# Designing a minibinder for a Streptomyces DUF1398 protein

The target is a DUF1398 domain-containing protein from Streptomyces.

Target sequence: MTPHIAVPALKAALERGASARPRAGGFPYLAEALRQAGTTLCTMTVPSGAMLYVTDAGPVAVQGDPLISGMTDVPPFDRTALLTALRADQAGETSFPEFVRGCWEAGVVRYDVDLTGRTCVYRGARGETYTESYPAVDLPPPPLESPTRPSPLTSRGPRTTTTP

Starting binder sequence: SYKGLSEEENEEVAKKKLEEFNDLIAERAKISEDDKSEEKRKARKEIRKKVISKMDKILEEVEDNPLLLKIVTEEMWKIFFLLSNPEQ

Backbone model:
């Protein structure tokens, strides 16, 4: 058996989490899918759109679309604006790019997700922080590739087997 | 300030803060998602605004206690999810 590398495992977890999440309040489901796949930490560098996932199989870097180009001033950290962006996203009112822009406009330069502790920390440029935790959710582990074909060695039984 | 609470005290405070949402949760539960009238859309939005205001006020009250903040934000997140997806 060939061990999985970190990139395919992360891709599968992201796809599973996206498939499992409701429109509103879906982040905990994505986070749990990542945790089950071995991710312990992810960090977003907000202006660059770069995310790092620290996983049991190794780190994975994901380059998204940068939010800015060139040189620009960093907005001042604004907790009220940050809370507005968080609540809008939690209600399903923003896309991920809209959420990231809202964070930037609130002065967030990085945010960190601790998937073991279920904690998000949003950080400003001068050491400001805001911390919020998300709940545990039930996400059944992915099914093993599998089931339901009778094997030649075992198929003497009744014909009631149902294939998903 | 809620500094220096025991684990048991943190749980009791969290429970009391979450109970402050009970009337809003009950009020929201009376509005069917299938009712698309402008009156009900406005009512849902007004309830959401009240929930957000209460959430943010509670956060200011507890932010100096990291353990209590963790408990409260986890549970308030569930409340916000419930109000956003009432059939779940």
């Amino acid at each position: 058996m060939t061990p999985h590398i970190a990139v395919p495992a992360l891709k599968a977890a992201l796809e599973r989490g996206a498939s499992a999440r409701p429109r509103a309040g879906g982040f905990p489901y994505l986070a749990e899918a990542l945790r089950q796949a071995g991710t312990t930490l992810c960090t977003m560098t907000v202006p660059s759109g770069a995310m790092l996932y620290v996983t049991d199989a190794g780190p994975v870097a994901v380059q998204g679309d940068p939010l800015i180009s060139g040189m620009t001033d960093v907005p001042p950290f604004d907790r009220t604006a940050l809370l507005t962006a968080l609540r809008a996203d939690q209600a399903g009112e923003t896309s991920f790019p809209e959420f990231v822009r809202g964070c930037w406009e609130a002065g967030v330069v990085r945010y960190d997700v601790d998937l073991t502790g279920r904690t998000c920390v949003y950080r400003g440029a001068r050491g400001e922080t805001y911390t919020e935790s998300y709940p545990a959710v039930d996400l059944p582990p992915p099914p093993l590739e599998s089931p339901t074909r009778p094997s030649p060695l075992t198929s003497r039984g009744p014909r009631t087997t149902t294939t998903p | 300030s809620y500094k220096g609470l025991s684990e048991e005290e943190n749980e009791e405070v969290a429970k009391k803060k979450l109970e402050e949402f009970n009337d809003l949760i009950a009020e929201r539960a009376k509005i069917s998602e299938d009712d698309k009238s402008e009156e009900k859309r406005k009512a849902r939005k007004e309830i959401r605004k009240k929930v957000i205001s209460k959430m943010d006020k509670i956060l200011e009250e507890v932010e100096d206690n990291p353990l209590l903040l963790k408990i409260v934000t986890e549970e308030m997140w569930k409340i916000f999810f419930l109000l956003s997806n009432p059939e779940q």

Every structure and every verdict on binding here comes from a computed prediction of the interface, not from a measurement.

## The binder's second and third helices

What happens if the binder changes Ile52 to Arg in helix 2 and Lys70 to Ser in helix 3? The candidate ranks far lower than the starting design, which is retained. Ile52 originally rests against the target's Arg87, while Lys70 hydrogen-bonds to the target's backbone at Gly117. The new complex cannot be modelled reliably, but an arginine beside Arg87 could be repelled, and serine may be too short to reach Gly117.

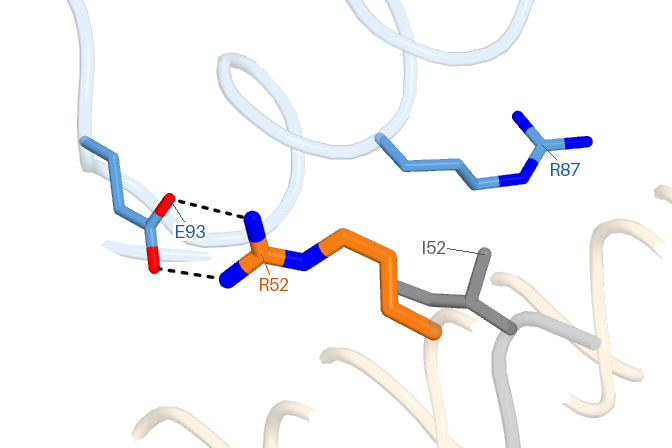
Ile52 to Arg, with the old side chain in gray, the new one in orange and the target's Arg87 and Glu93 in blue. Dashes in these pictures mark polar contacts in a single prediction; the text counts only contacts that most of the models share.

How does Lys70 to Gln fare alongside Asn85 to Trp, in the loop after helix 3? The modelled interaction gets weaker, and both substitutions are dropped. Glutamine removes a positive charge from near the target's Arg118, while tryptophan adds bulk where Asn85 only grazes the target's Pro22 and Ala24. The binder's placement becomes uncertain, leaving the cause open.

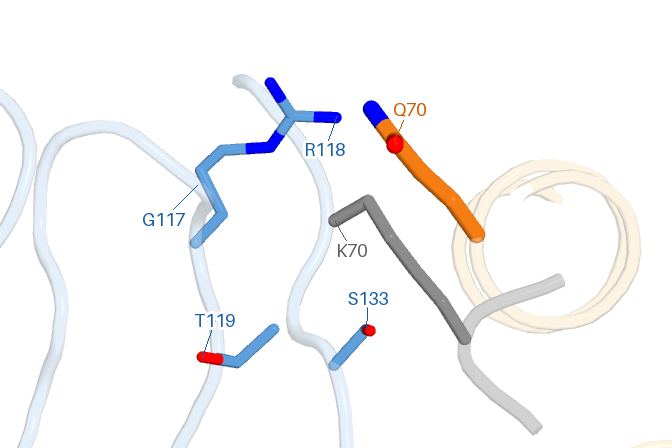
Lys70 to Gln, with the target's Gly117, Arg118, Thr119 and Ser133.

What does Glu74 to Gln, in helix 3, do alone? This candidate ranks lower, so glutamate stays. Glu74 forms a salt bridge with the target's Arg118 and lies along its Ser133, Tyr134 and Pro135. No dependable arrangement emerges for the new complex, but glutamine is nearly the same size and uncharged, which suggests that the negative charge matters.

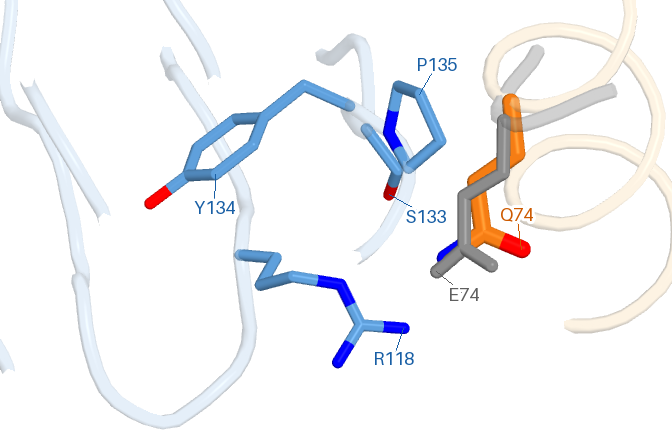
Glu74 to Gln, with the target's Arg118, Ser133, Tyr134 and Pro135.

What about Phe81 to Pro and Ser84 to Ala, near the end of helix 3? The modelled interaction gets far stronger, making this the best design so far. Phe81 lies against the target's Pro22, Ala24 and Gly25, whereas proline only brushes Ala24. Ala84 keeps serine's faint contacts with the target's Ala24 and Ala91 and adds one with its Arg23. The binder's Lys78 also loses contact with the target's Pro135.

These sparser contacts do not explain the gain. Proline tends to bend or end helices and may help this one settle beside the target's loop, but neither substitution is tested alone. Both carry forward.

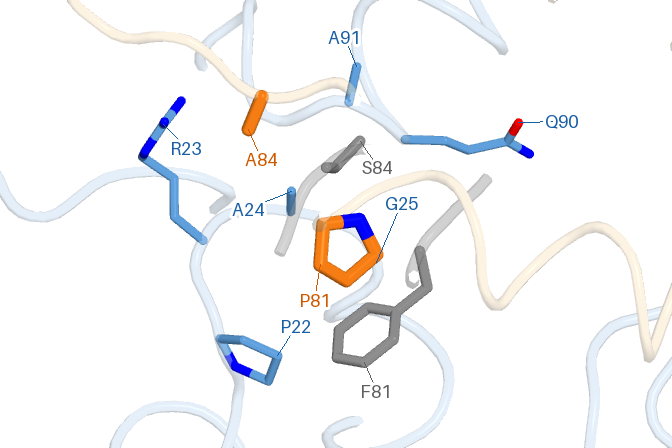
Phe81 to Pro and Ser84 to Ala, with the target's Pro22 through Gly25, Gln90 and Ala91.

## The target's strand at Ser133 and helix at Arg87

How does the design respond to Arg48 to His in helix 2 with Thr73 to Gln in helix 3? It ranks higher, and both join the best design so far. Arg48's salt bridge to the target's Glu93 gives way to a glancing contact. Gln73, like the threonine it replaces, sits against the target's Glu132 and Ser133, and it also hydrogen-bonds to both the backbone and side chain of Ser133. The longer reach of an amide that can donate and accept hydrogen bonds plausibly suits this strand, although His48 may contribute too.

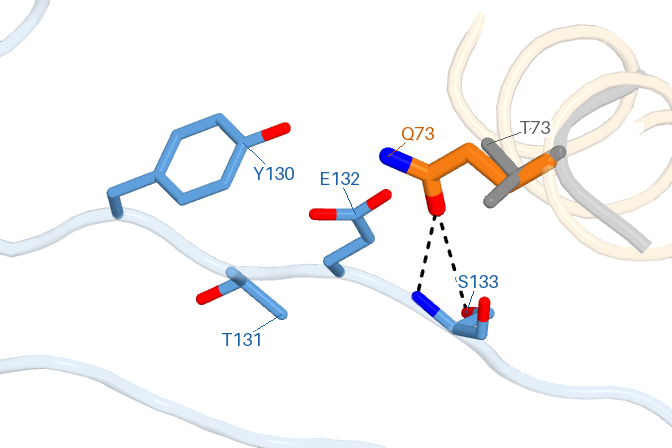
Thr73 to Gln, with the target's Tyr130, Thr131, Glu132 and Ser133.

What follows from Asp56 to Asn in helix 2 and Met76 to Leu in helix 3? The candidate ranks far lower than the best design so far and is set aside. Asn56 touches the target's Leu83 but cannot reproduce aspartate's salt bridge to its Arg87. Neither side chain at binder position 76 consistently meets the target, so the lost charge pair is the likelier cause.

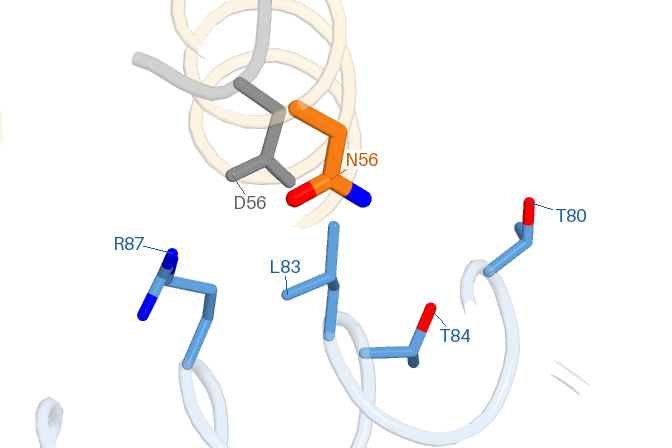
Asp56 to Asn, with the target's Thr80, Leu83, Thr84 and Arg87.

And if Met76 to Leu comes with Phe80 to Ala, also in helix 3? The modelled interaction weakens, and neither is kept. Phe80 presses against the target's Arg87, Gln90 and Ala91, whereas alanine only skims its Ala24, Gly25 and Gln90. Leu76 just reaches that same Gln90. The binder gains a contact from Lys70 to the target's Ser133 and a hydrogen bond from Gln73 to the target's Tyr130, but loses its Asp56 salt bridge. Removing the ring may leave this patch underfilled.

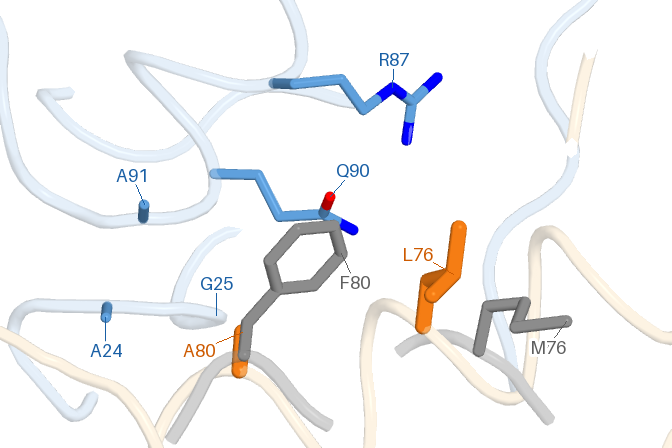
Phe80 to Ala and Met76 to Leu, with the target's Ala24, Gly25, Arg87, Gln90 and Ala91.

## The target's arginines and the loop at Ala24

What does reversing a binder charge with Glu74 to Lys do? The design ranks lower, so Glu74 remains. Lysine still meets the target's Ser133 and Pro135, but the salt bridge to its Arg118 and the contact with its Tyr134 disappear. The binder's Gln73 also stops nestling against Ser133. Although the binder's Lys70 is no longer close to the like-charged Arg118, this apparently does not compensate. As with glutamine, the result points to a need for negative charge.

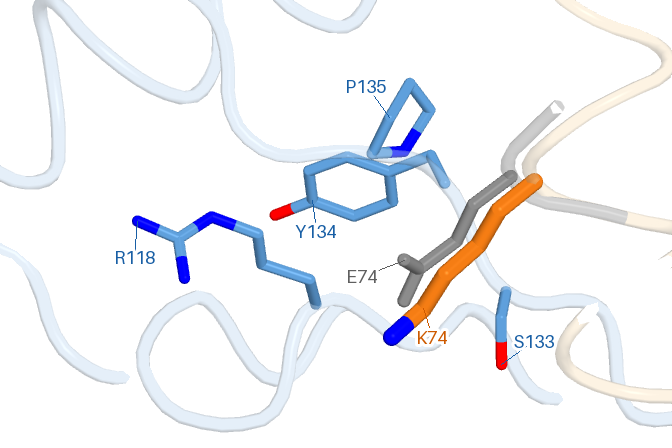
Glu74 to Lys, with the target's Arg118, Ser133, Tyr134 and Pro135.

Where do Glu63 to Met in helix 2 and Ala84 to Gln in helix 3 leave the binder? Its modelled interaction gets much weaker, and the pair is discarded. Glu63 forms a salt bridge with the target's Arg79, which uncharged methionine hardly contacts. Gln84 sits more fully against the target's Ala24 than alanine does. The missing salt bridge is a plausible cause, though the two effects are not separated.

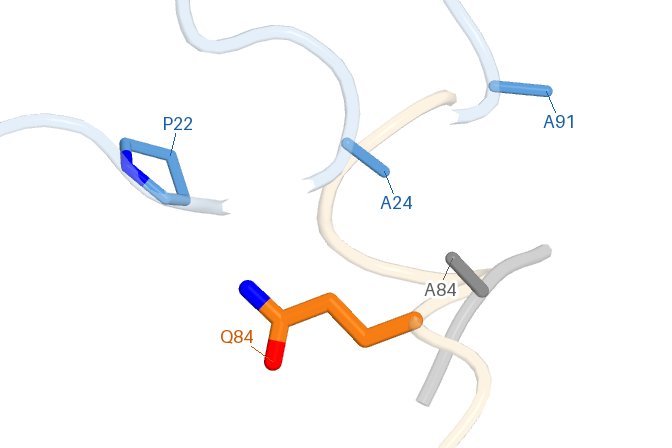
Ala84 to Gln, with the target's Pro22, Ala24 and Ala91.

What comes of Lys70 to Thr with Phe80 to His, both in helix 3? The candidate ranks far lower and is not adopted. Threonine removes the positive charge near the target's Arg118, and histidine offers a smaller, more polar ring where Phe80 meets the target's Arg87, Gln90 and Ala91. That ring may fit less well, or threonine may sit poorly in a helix, but there is no trustworthy model of the complex to decide.

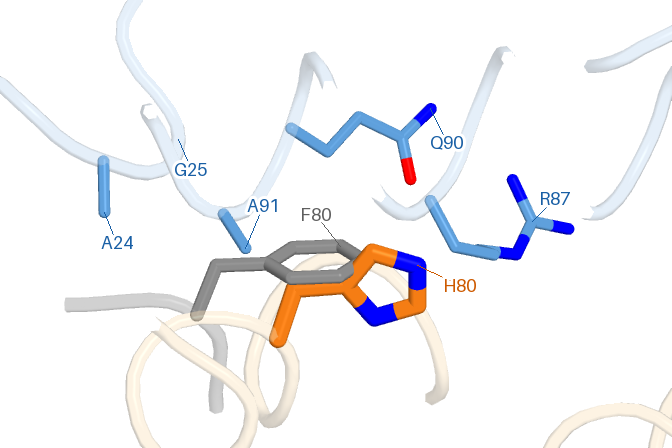
Phe80 to His, with the target's Ala24, Gly25, Arg87, Gln90 and Ala91.

How do Glu63 to Asn and Pro81 to Met work together in the binder? The modelled interaction gets weaker, leaving the best design so far unchanged. Met81 reaches the target's Pro22, Gly25 and Tyr29, and the binder's Ala84 settles against the target's Ala24. However, Asn63 gives up the salt bridge to the target's Arg79, and the binder's Trp77 loses a hydrogen bond to the target's Ser133 backbone. Both replacements of Glu63 accompany a decline, supporting a role for its charge. As with Phe81, more contact with the loop need not mean a higher rank.

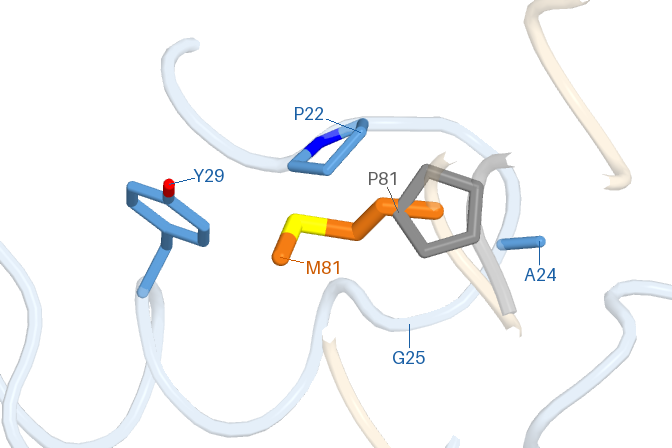
Pro81 to Met, with the target's Pro22, Ala24, Gly25 and Tyr29.

## The target's surface around Tyr130 and Gln90

What is the effect of Leu59 to Ile in the binder's helix 2? The candidate ranks higher and becomes the best design so far. Leucine only grazes the target's Arg87 and Tyr130, while isoleucine, which branches closer to the backbone, rests against Tyr130. The binder's Gln73 gains a hydrogen bond to that tyrosine, and its Lys70 meets the target's Ser133. Its Trp77 trades the hydrogen bond to the Ser133 backbone for contact with the target's Glu132. This lone substitution earns the credit, probably through a closer fit along the strand.

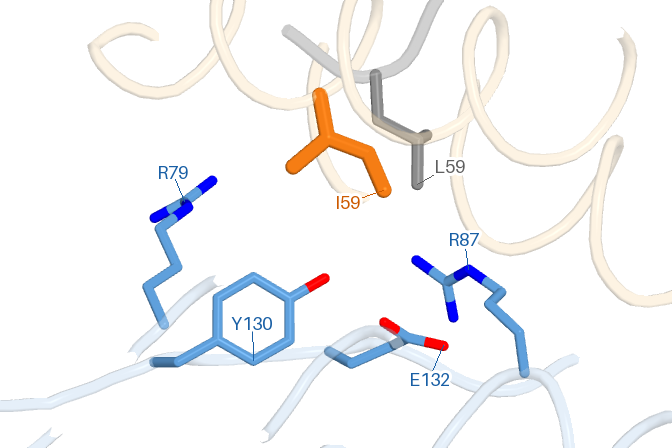
Leu59 to Ile, with the target's Arg79, Arg87, Tyr130 and Glu132.

What if the binder now combines Ile59 to Val with Ala84 to Gln? The ranking is about the same, so Ile59 and Ala84 stay. Valine shares isoleucine's branching and keeps the contact with the target's Tyr130. Gln84 makes no lasting contact, where alanine just brushes the target's Ala91. Its apparent harmlessness here hints that Glu63 to Met is the costlier half of the earlier pair.

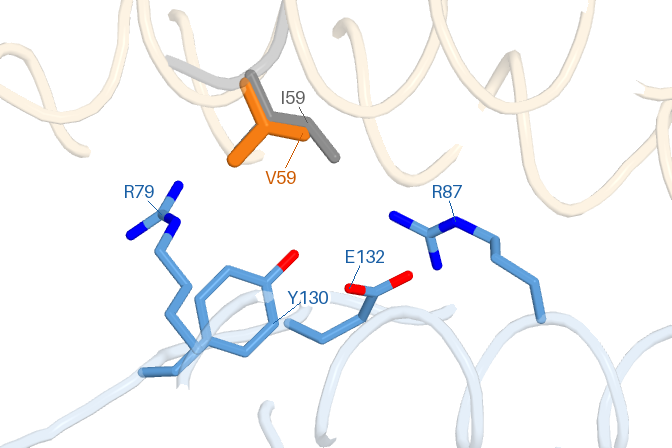
Ile59 to Val, with the target's Arg79, Arg87, Tyr130 and Glu132.

How does the binder fare with Asp56 to Glu and Glu74 to Met? The modelled interaction becomes far weaker, and both are dropped. Glu56 still touches the target's Leu83, and Met74 still lies along the target's Ser133 through Pro135, but their salt bridges to its Arg87 and Arg118 are gone. The binder's Lys70 also loses its hydrogen bond to the target's Gly117. New hydrogen bonds from the binder's His48 and Trp77, to the target's Glu93 and Ser133 respectively, seem not to compensate. Since Glu56 remains acidic, that bridge probably depends on side-chain length as well as charge.

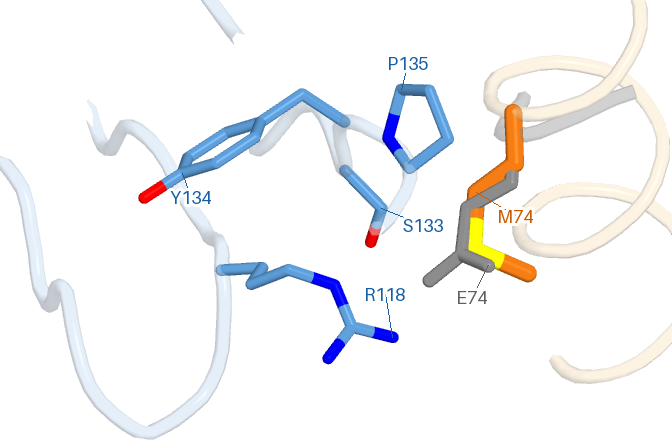
Glu74 to Met, with the target's Arg118, Ser133, Tyr134 and Pro135.

What about Phe80 to Tyr with Glu87 to Asp, in the binder's tail? The modelled interaction is essentially unchanged, and neither carries forward. Tyrosine keeps the contacts with the target's Gln90 and Ala91, reaches its Ala24 and Gly25, and hydrogen-bonds to its Arg87 and Gln90. Binder position 87 has no persistent partner on the target either way. Elsewhere, the binder's Leu83 gains a contact while its Glu74 and Lys78 lose some, so gains and losses may cancel.

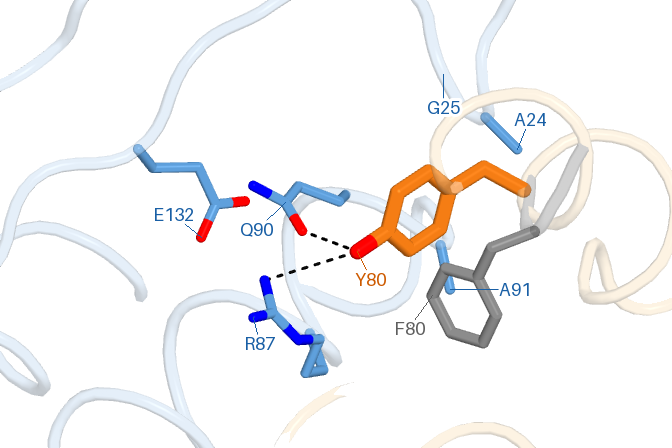
Phe80 to Tyr, with the target's Ala24, Gly25, Arg87, Gln90, Ala91 and Glu132.

What happens with Met55 to Phe in helix 2 and Gln73 to Leu in helix 3? The candidate ranks far lower and is set aside. Met55 leans on the target's Arg87, where a rigid ring might crowd the interface. Gln73 hydrogen-bonds to the target's Tyr130 and to its backbone at Thr131 and Ser133, which leucine's side chain cannot do. Either could be responsible, and the binder can no longer be placed with confidence.

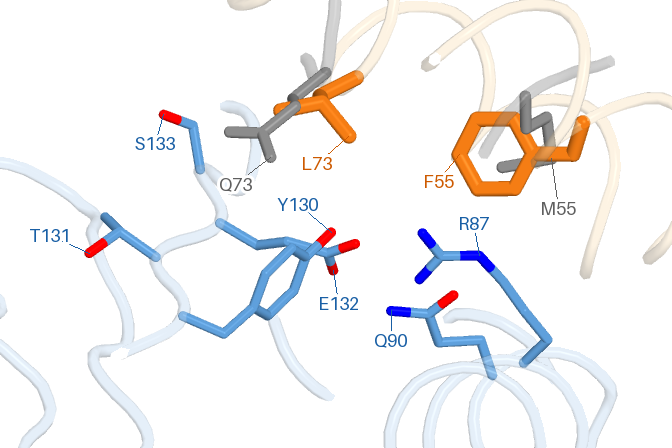
Gln73 to Leu and Met55 to Phe, with the target's Arg87, Gln90 and Tyr130 through Ser133.

## The whole interface

The best design overall carries Arg48 to His, Leu59 to Ile, Thr73 to Gln, Phe81 to Pro and Ser84 to Ala. It ranks far higher than the start, and its interface is predicted with confidence.

Final binder sequence: SYKGLSEEENEEVAKKKLEEFNDLIAERAKISEDDKSEEKRKARKEIHKKVISKMDKIIEEVEDNPLLLKIVQEEMWKIFPLLANPEQ

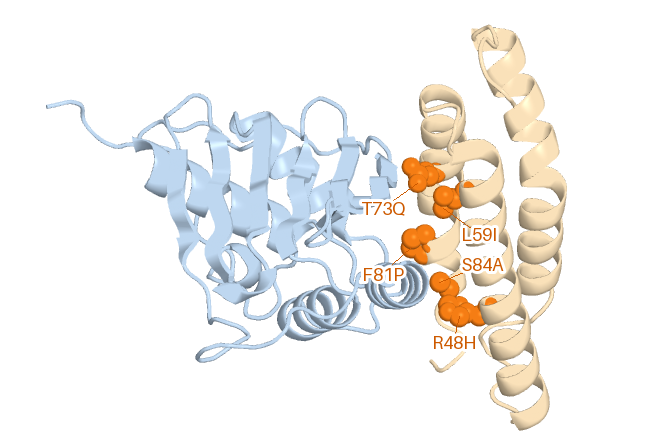
The final complex, with the target in pale blue, the binder in pale orange and the side chains that differ from the start as orange spheres.

The predictions favor a binder that answers the target's arginines with acids: Asp56 for Arg87, Glu63 for Arg79 and Glu74 for Arg118. The evidence is clearest for Glu74, the only one changed alone. Along the target's strand, they favor a branched hydrophobic residue such as isoleucine or valine at binder position 59, and a hydrogen-bonding glutamine at 73.

The binder's Ile52 and Met55 supply nonpolar contact with the target's Arg87, and its Trp77, never varied, stretches from the target's Phe27 and Pro28 to its Tyr134 and Pro135. Phenylalanine or tyrosine suits binder position 80, with Pro81 and Ala84 favored as a pair.

The predictions argue against neutralizing the three acids or reversing the charge of Glu74. On the less certain evidence of paired substitutions, they also disfavor lengthening Asp56, replacing Lys70, or giving the binder arginine at 52, phenylalanine at 55, leucine at 73, or alanine or histidine at 80.